# Mutating a nanobody against a response regulatory domain-containing protein

The target is a response regulatory domain-containing protein from an Acidobacteriota bacterium: MVRSAHSLSRKLLILCVEDNEVQLRLRKLVLERDGYFVVSACNATEALRVFRKNPVCLVLTDHTLRGATGTQLAARMKRLKPEVPIVLYSGRPPESMGPVDCYIHKSESVEHFLSMIGDLVTRSAK

The starting binder is a nanobody, numbered sequentially along its chain: QVQLVESGGGLAKPGGSLRLSCVATGTTSDILLAGWYRQAPGKDRELVAEIVSPDNTNYADSVKGRFTISRDDAKNAVYLQMSDLKSEDTAVYYCNIILIDPKGSIEDIEQYWGQGTRVTVSS

All structures and binding outcomes described here are computational predictions rather than measurements.

1. With Ile106 to Met in CDR3, the binder ends up with about the same predicted binding as before. The isoleucine lies against target Leu26, Arg27, Val30 and Phe113; methionine gives up Leu26, keeps the rest and reaches target Tyr89. Elsewhere, target Arg33 switches its salt bridge from binder Asp30 to Asp73. This largely hydrophobic patch seems to accept either nonpolar side chain. The starting design remains the parent, the best design so far, from which the next mutant is made.

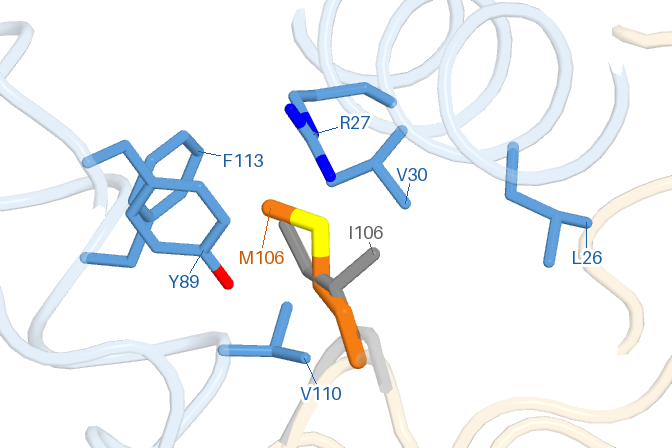
Ile106 to Met, with the old side chain in gray, the new one in orange, and target residues including Leu26, Val30, Tyr89 and Phe113 in blue. The close-ups each come from a single predicted structure, whose polar contacts are dashed; a bond that most other predictions lack is treated as absent in the text.

2. The Leu33 to Tyr mutant, altered in CDR1, has increased predicted affinity. Both side chains rest on target Leu29, and the salt bridge from binder Glu50 to target Arg25 disappears. A broad aromatic ring may cover the leucine better, although the contacts alone do not explain the gain. This mutant becomes the parent.

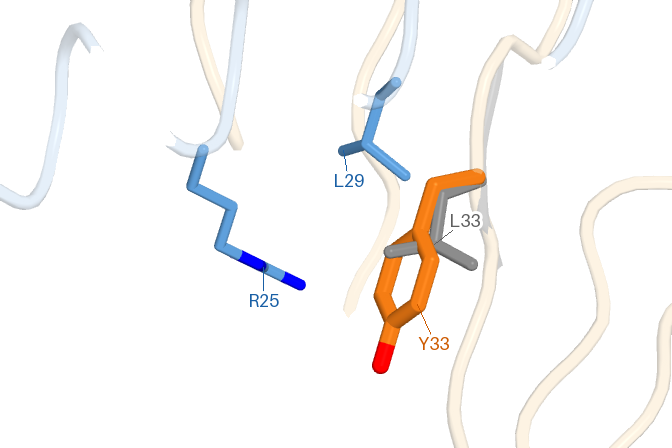
Leu33 to Tyr, beside target Arg25 and Leu29.

3. If we introduce Asp30 to Ile and Leu32 to Val together in CDR1, we see looser binding in the prediction. Binder Ile30 leans on target Arg33, which the aspartate only grazes, while the shorter Val32 keeps target Leu29 and Arg33 but no longer reaches Val30. Binder Ile98 also leaves target Leu26. New contacts from binder Ile31 and Asp73 to target Arg33, and from binder Ile100 to target Val30, evidently do not compensate. Poorer hydrophobic packing is a plausible cause, but neither mutation is isolated, and both are dropped.

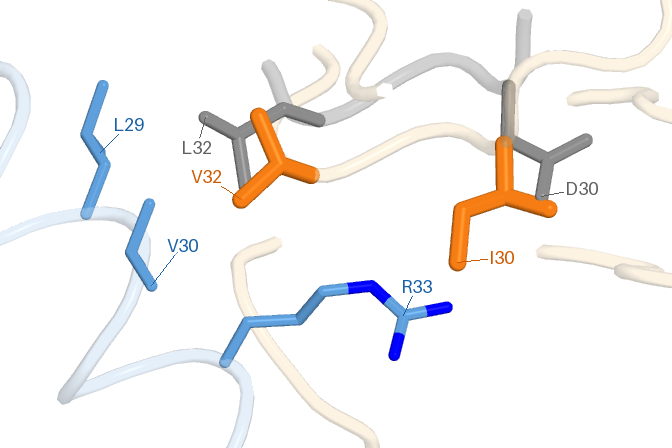
Asp30 to Ile and Leu32 to Val, with target Leu29, Val30 and Arg33.

4. The binder is altered by Ser53 to Thr in CDR2, and its predicted grip tightens. Serine has no steady contact with the target, whereas threonine packs against target Arg33, perhaps because its extra methyl group can meet the arginine's aliphatic stem. Binder Asp73 gains a salt bridge to the same arginine, and binder Tyr33 a hydrogen bond to target Arg25, so some of the benefit may be indirect. Thr53 is carried forward.

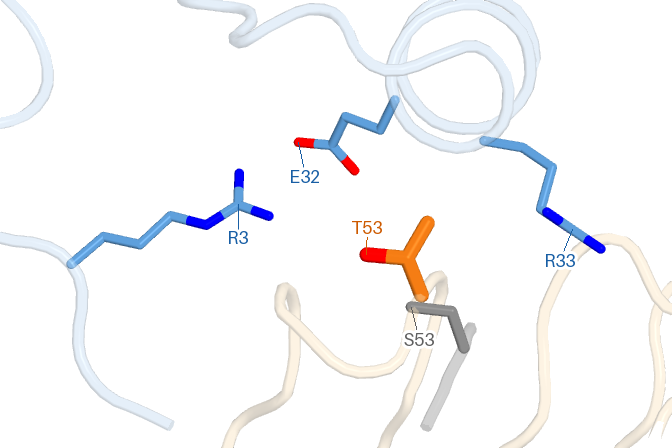
Ser53 to Thr, near target Arg3, Glu32 and Arg33.

5. After Ile31 to Leu in CDR1, the computed affinity is level with the parent's. Binder residue 31 goes from brushing target Arg33 to hydrogen bonding with it through the backbone, while binder Tyr33 loses its bond to target Arg25. These changes may offset each other, or both may matter little. The parent keeps Ile31.

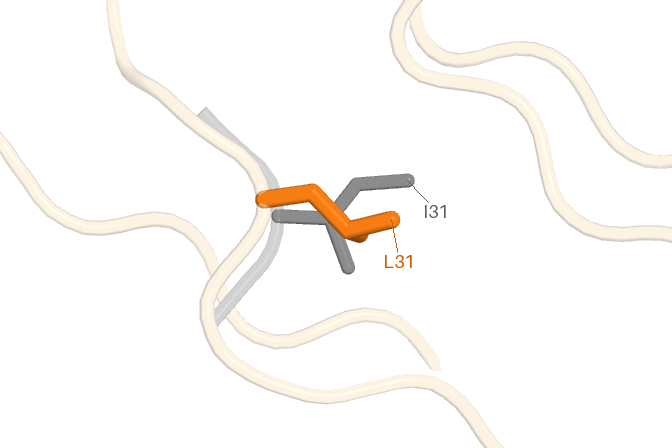
Ile31 to Leu, with no target residue close enough to be drawn.

6. Carrying Tyr33 to Met in CDR1 and Ser105 to Asp in CDR3, the binder is predicted to attach far less firmly. Met33 still touches target Leu29 but loses the hydrogen bond to Arg25, and Asp105 sits against target Ser107 just as the serine does. Binder Ile98 loses target Leu26, and binder Glu107 shifts from target Lys106 to Gln23. Removing the ring may be costly, as may placing a carboxylate near target Glu108; the two effects cannot be separated here. Neither mutation is kept.

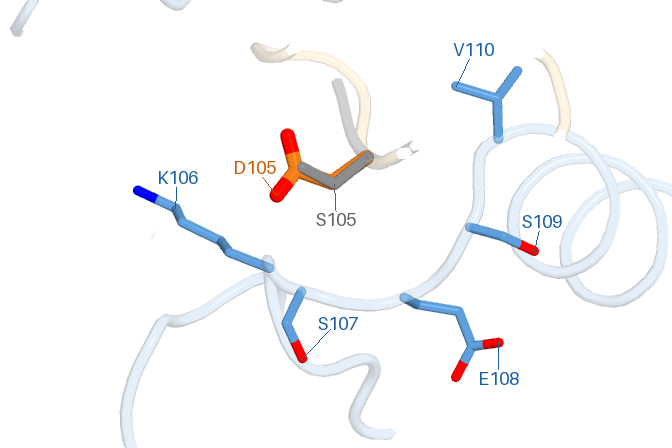
Ser105 to Asp, alongside the target stretch from Lys106 to Val110.

7. As for Val52 to Gln in CDR2, the binder is expected to bind about as well as the parent. Valine packs against target Glu32 and Arg33, while the longer, polar glutamine reaches target Leu29 and hydrogen bonds to Glu32. Around target Arg33, binder Thr53 loses contact, Asp30 replaces Asp73 in the salt bridge, and the like charge of framework Arg71 is no longer close. It looks like an even trade, and Val52 stays.

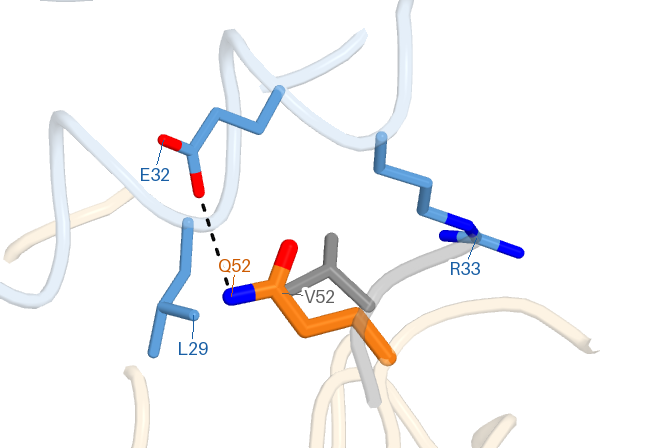
Val52 to Gln, with target Leu29, Glu32 and Arg33.

8. The mutant combining Lys103 to Arg and Ile106 to Val, both in CDR3, has decreased predicted affinity. The lysine forms a salt bridge with target Glu111, but the arginine only skims that residue and Ser109. Valine, one carbon smaller than isoleucine, retains target Val30 and loses Leu26, Arg27 and Phe113. Both substitutions look conservative, yet each removes contacts, and either could account for the decline. The parent is unchanged.

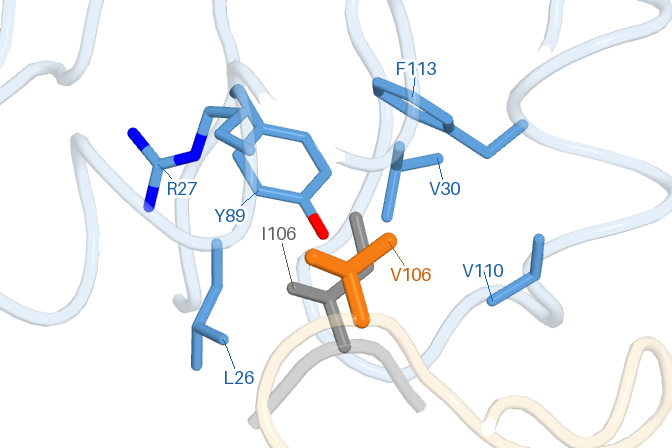
Ile106 to Val, among target residues including Leu26, Arg27, Val30 and Phe113.

9. If we introduce Glu107 to Asp and Ile109 to Ala in CDR3, we see tighter predicted binding. The shorter acid rests on target Gln23 instead of Lys106, and alanine still reaches target Leu26. Binder Pro102 gains packing against target Glu111, while binder Tyr33 loses its hydrogen bond to target Arg25, which therefore appears dispensable. Smaller side chains may let the loop settle better, though neither mutation can take the credit alone. Both pass into the new parent.

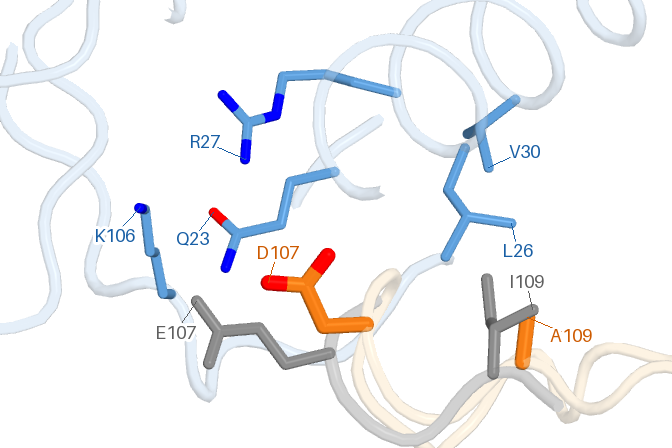
Glu107 to Asp and Ile109 to Ala, with target residues including Gln23, Leu26 and Lys106.

10. The binder is altered by Asp101 to Asn in CDR3, and its modelled grip stays as it was. Either residue makes only glancing contact with target Val110, so the charge here probably matters little. Binder Pro102 loses its packing against target Glu111 at no evident cost. Asp101 is retained.

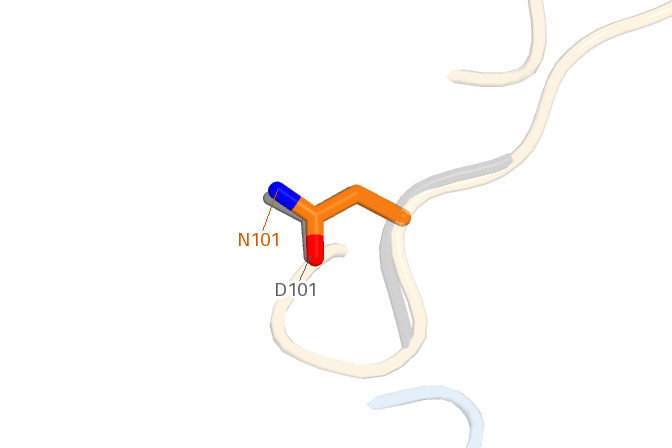
Asp101 to Asn, with no target residue near enough to be shown.

11. After Val52 to His, the binder shows a loss in predicted affinity relative to the parent. Histidine keeps the contacts with target Glu32 and Arg33, packs against target Leu29 and hydrogen bonds to its backbone. However, binder Tyr33 comes off that leucine, and binder Thr53 off target Arg33, which is also no longer near the like charge of binder Arg71. The rigid ring may win its contacts at the expense of Tyr33, whose packing survives with glutamine at position 52. Valine stays.

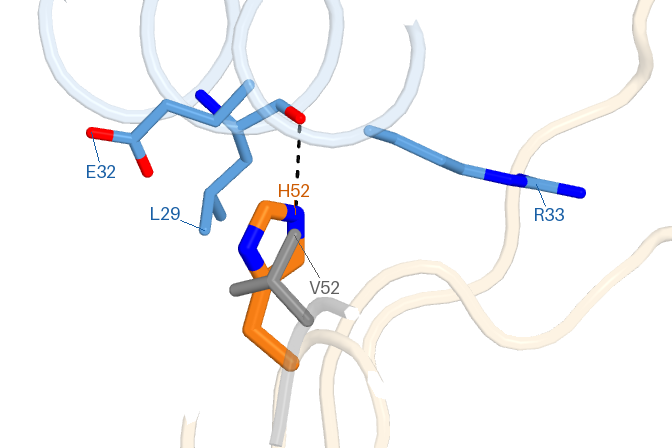
Val52 to His, beside target Leu29, Glu32 and Arg33.

12. Carrying Val52 to Asp in CDR2 and Pro102 to Ile in CDR3, the binder is expected to attach less firmly. The aspartate touches target Leu29 but brings negative charge close to target Glu32. Target Arg33 loses its packing with binder Leu32 and trades binder Asp73 for Asp30 as its salt bridge partner. Ile102 preserves the backbone hydrogen bonds to target Val110 and Glu111, though not proline's packing against Glu111. Charge repulsion is the likelier culprit, but the pair does not prove it. Both mutations are discarded.

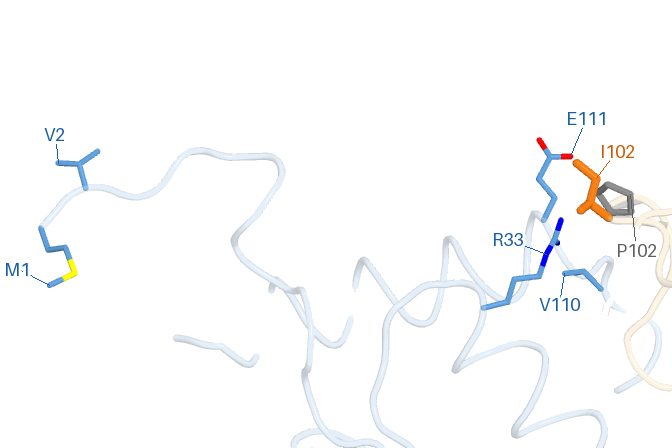
Pro102 to Ile, with target residues including Val110 and Glu111.

13. With Pro102 to Leu and Ile106 to Asp, the binder ends up with far worse predicted binding. The mutant cannot be placed reliably on the target, so there are no new contacts to interpret. In the parent, Pro102 bonds to the target's backbone and Ile106 sits among target Leu26, Arg27, Val30 and Phe113. Burying a carboxylate in that mostly nonpolar site would probably be expensive, although Leu102 may contribute too. The parent stands.

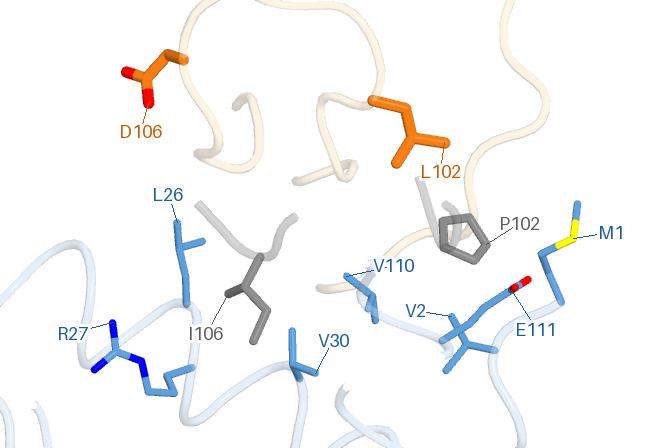
Pro102 to Leu and Ile106 to Asp, laid onto the parent's pose, with target residues including Leu26, Val30, Val110 and Glu111.

14. The Pro102 to Met mutant maintains the parent's predicted affinity. Methionine keeps the backbone hydrogen bonds to target Val110 and Glu111, and packs against Val110 as well as Glu111. Those bonds persist with proline, isoleucine and methionine, suggesting that this position works mainly through its main chain. Pro102 remains.

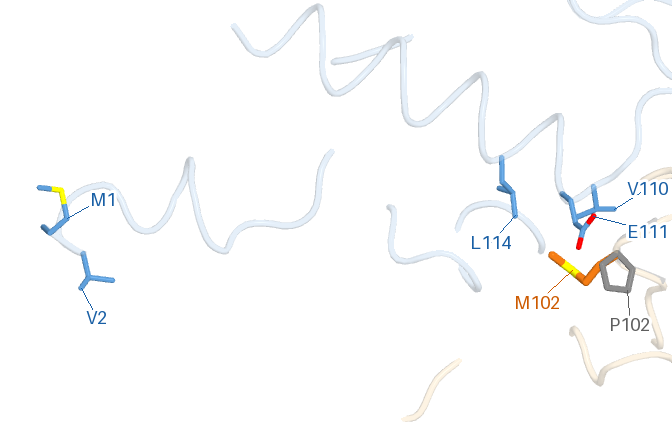
Pro102 to Met, with target residues including Val110, Glu111 and Leu114.

15. If we introduce Leu32 to Val and Tyr33 to Arg in CDR1, we see looser modelled binding. This time the valine keeps the leucine's partners, target Leu29, Val30 and Arg33. The new arginine lies on target Leu29, as tyrosine does, but puts a positive charge near target Arg25, and binder Ile98 again loses target Leu26. Repulsion and loss of the ring are reasonable explanations, though the smaller valine may share the blame. Neither mutation is adopted.

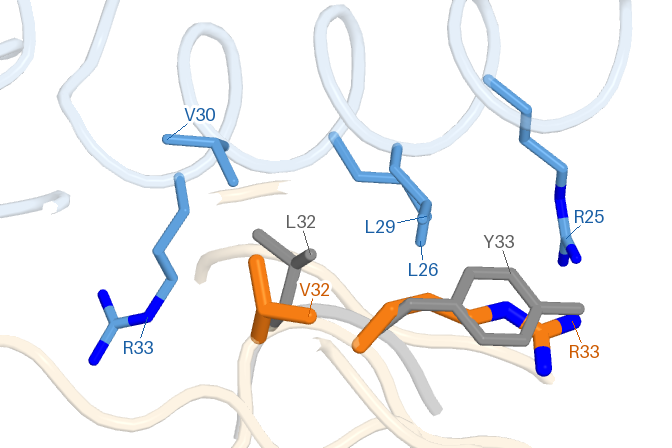
Leu32 to Val and Tyr33 to Arg, with target Arg25, Leu26, Leu29, Val30 and Arg33.

The best design is mutant 9, which carries Leu33 to Tyr, Ser53 to Thr, Glu107 to Asp and Ile109 to Ala. It is predicted to bind far better than the starting nanobody, with a confidently modelled interface.

Its sequence is: QVQLVESGGGLAKPGGSLRLSCVATGTTSDILYAGWYRQAPGKDRELVAEIVTPDNTNYADSVKGRFTISRDDAKNAVYLQMSDLKSEDTAVYYCNIILIDPKGSIDDAEQYWGQGTRVTVSS

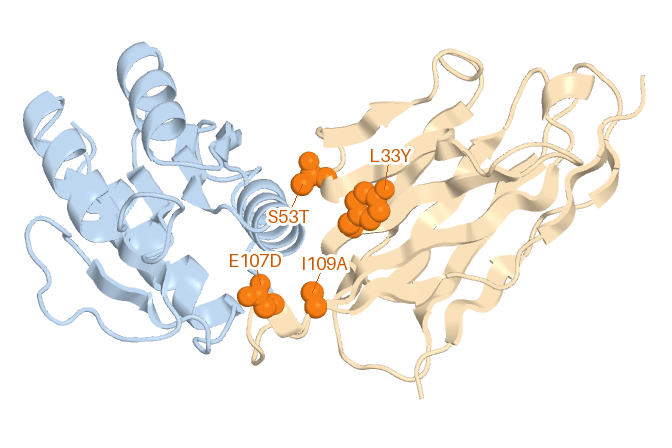
The whole final complex, with the target in pale blue, the binder in pale orange and the side chains that differ from the start as orange spheres.

The predictions favor a binder that covers the target's helical surface at Leu26, Leu29, Val30 and Phe113 with nonpolar side chains. Binder position 106 suits a sizeable hydrophobic residue, isoleucine or methionine. In CDR1, tyrosine does better than leucine at 33, and leucine is the safer choice at 32. The contact from binder Ile98 to target Leu26 looks worth protecting, since every mutant that loses it has weaker predicted binding.

Around target Arg33, the favored arrangement is threonine at binder position 53 and valine at 52, with framework Asp73 supplying a salt bridge; glutamine at 52 does about as well. In CDR3, the backbone of Pro102 and Gly104 hydrogen bonds to the target's backbone around Val110, and the shorter Asp107 and Ala109 are favored as a pair.

The predictions argue against histidine at binder position 52. Less certainly, because the evidence comes from double mutants, they also argue against a small or charged residue at 106, replacing Tyr33 or Lys103, aspartate at 105, and like charges facing target Arg25 or Glu32.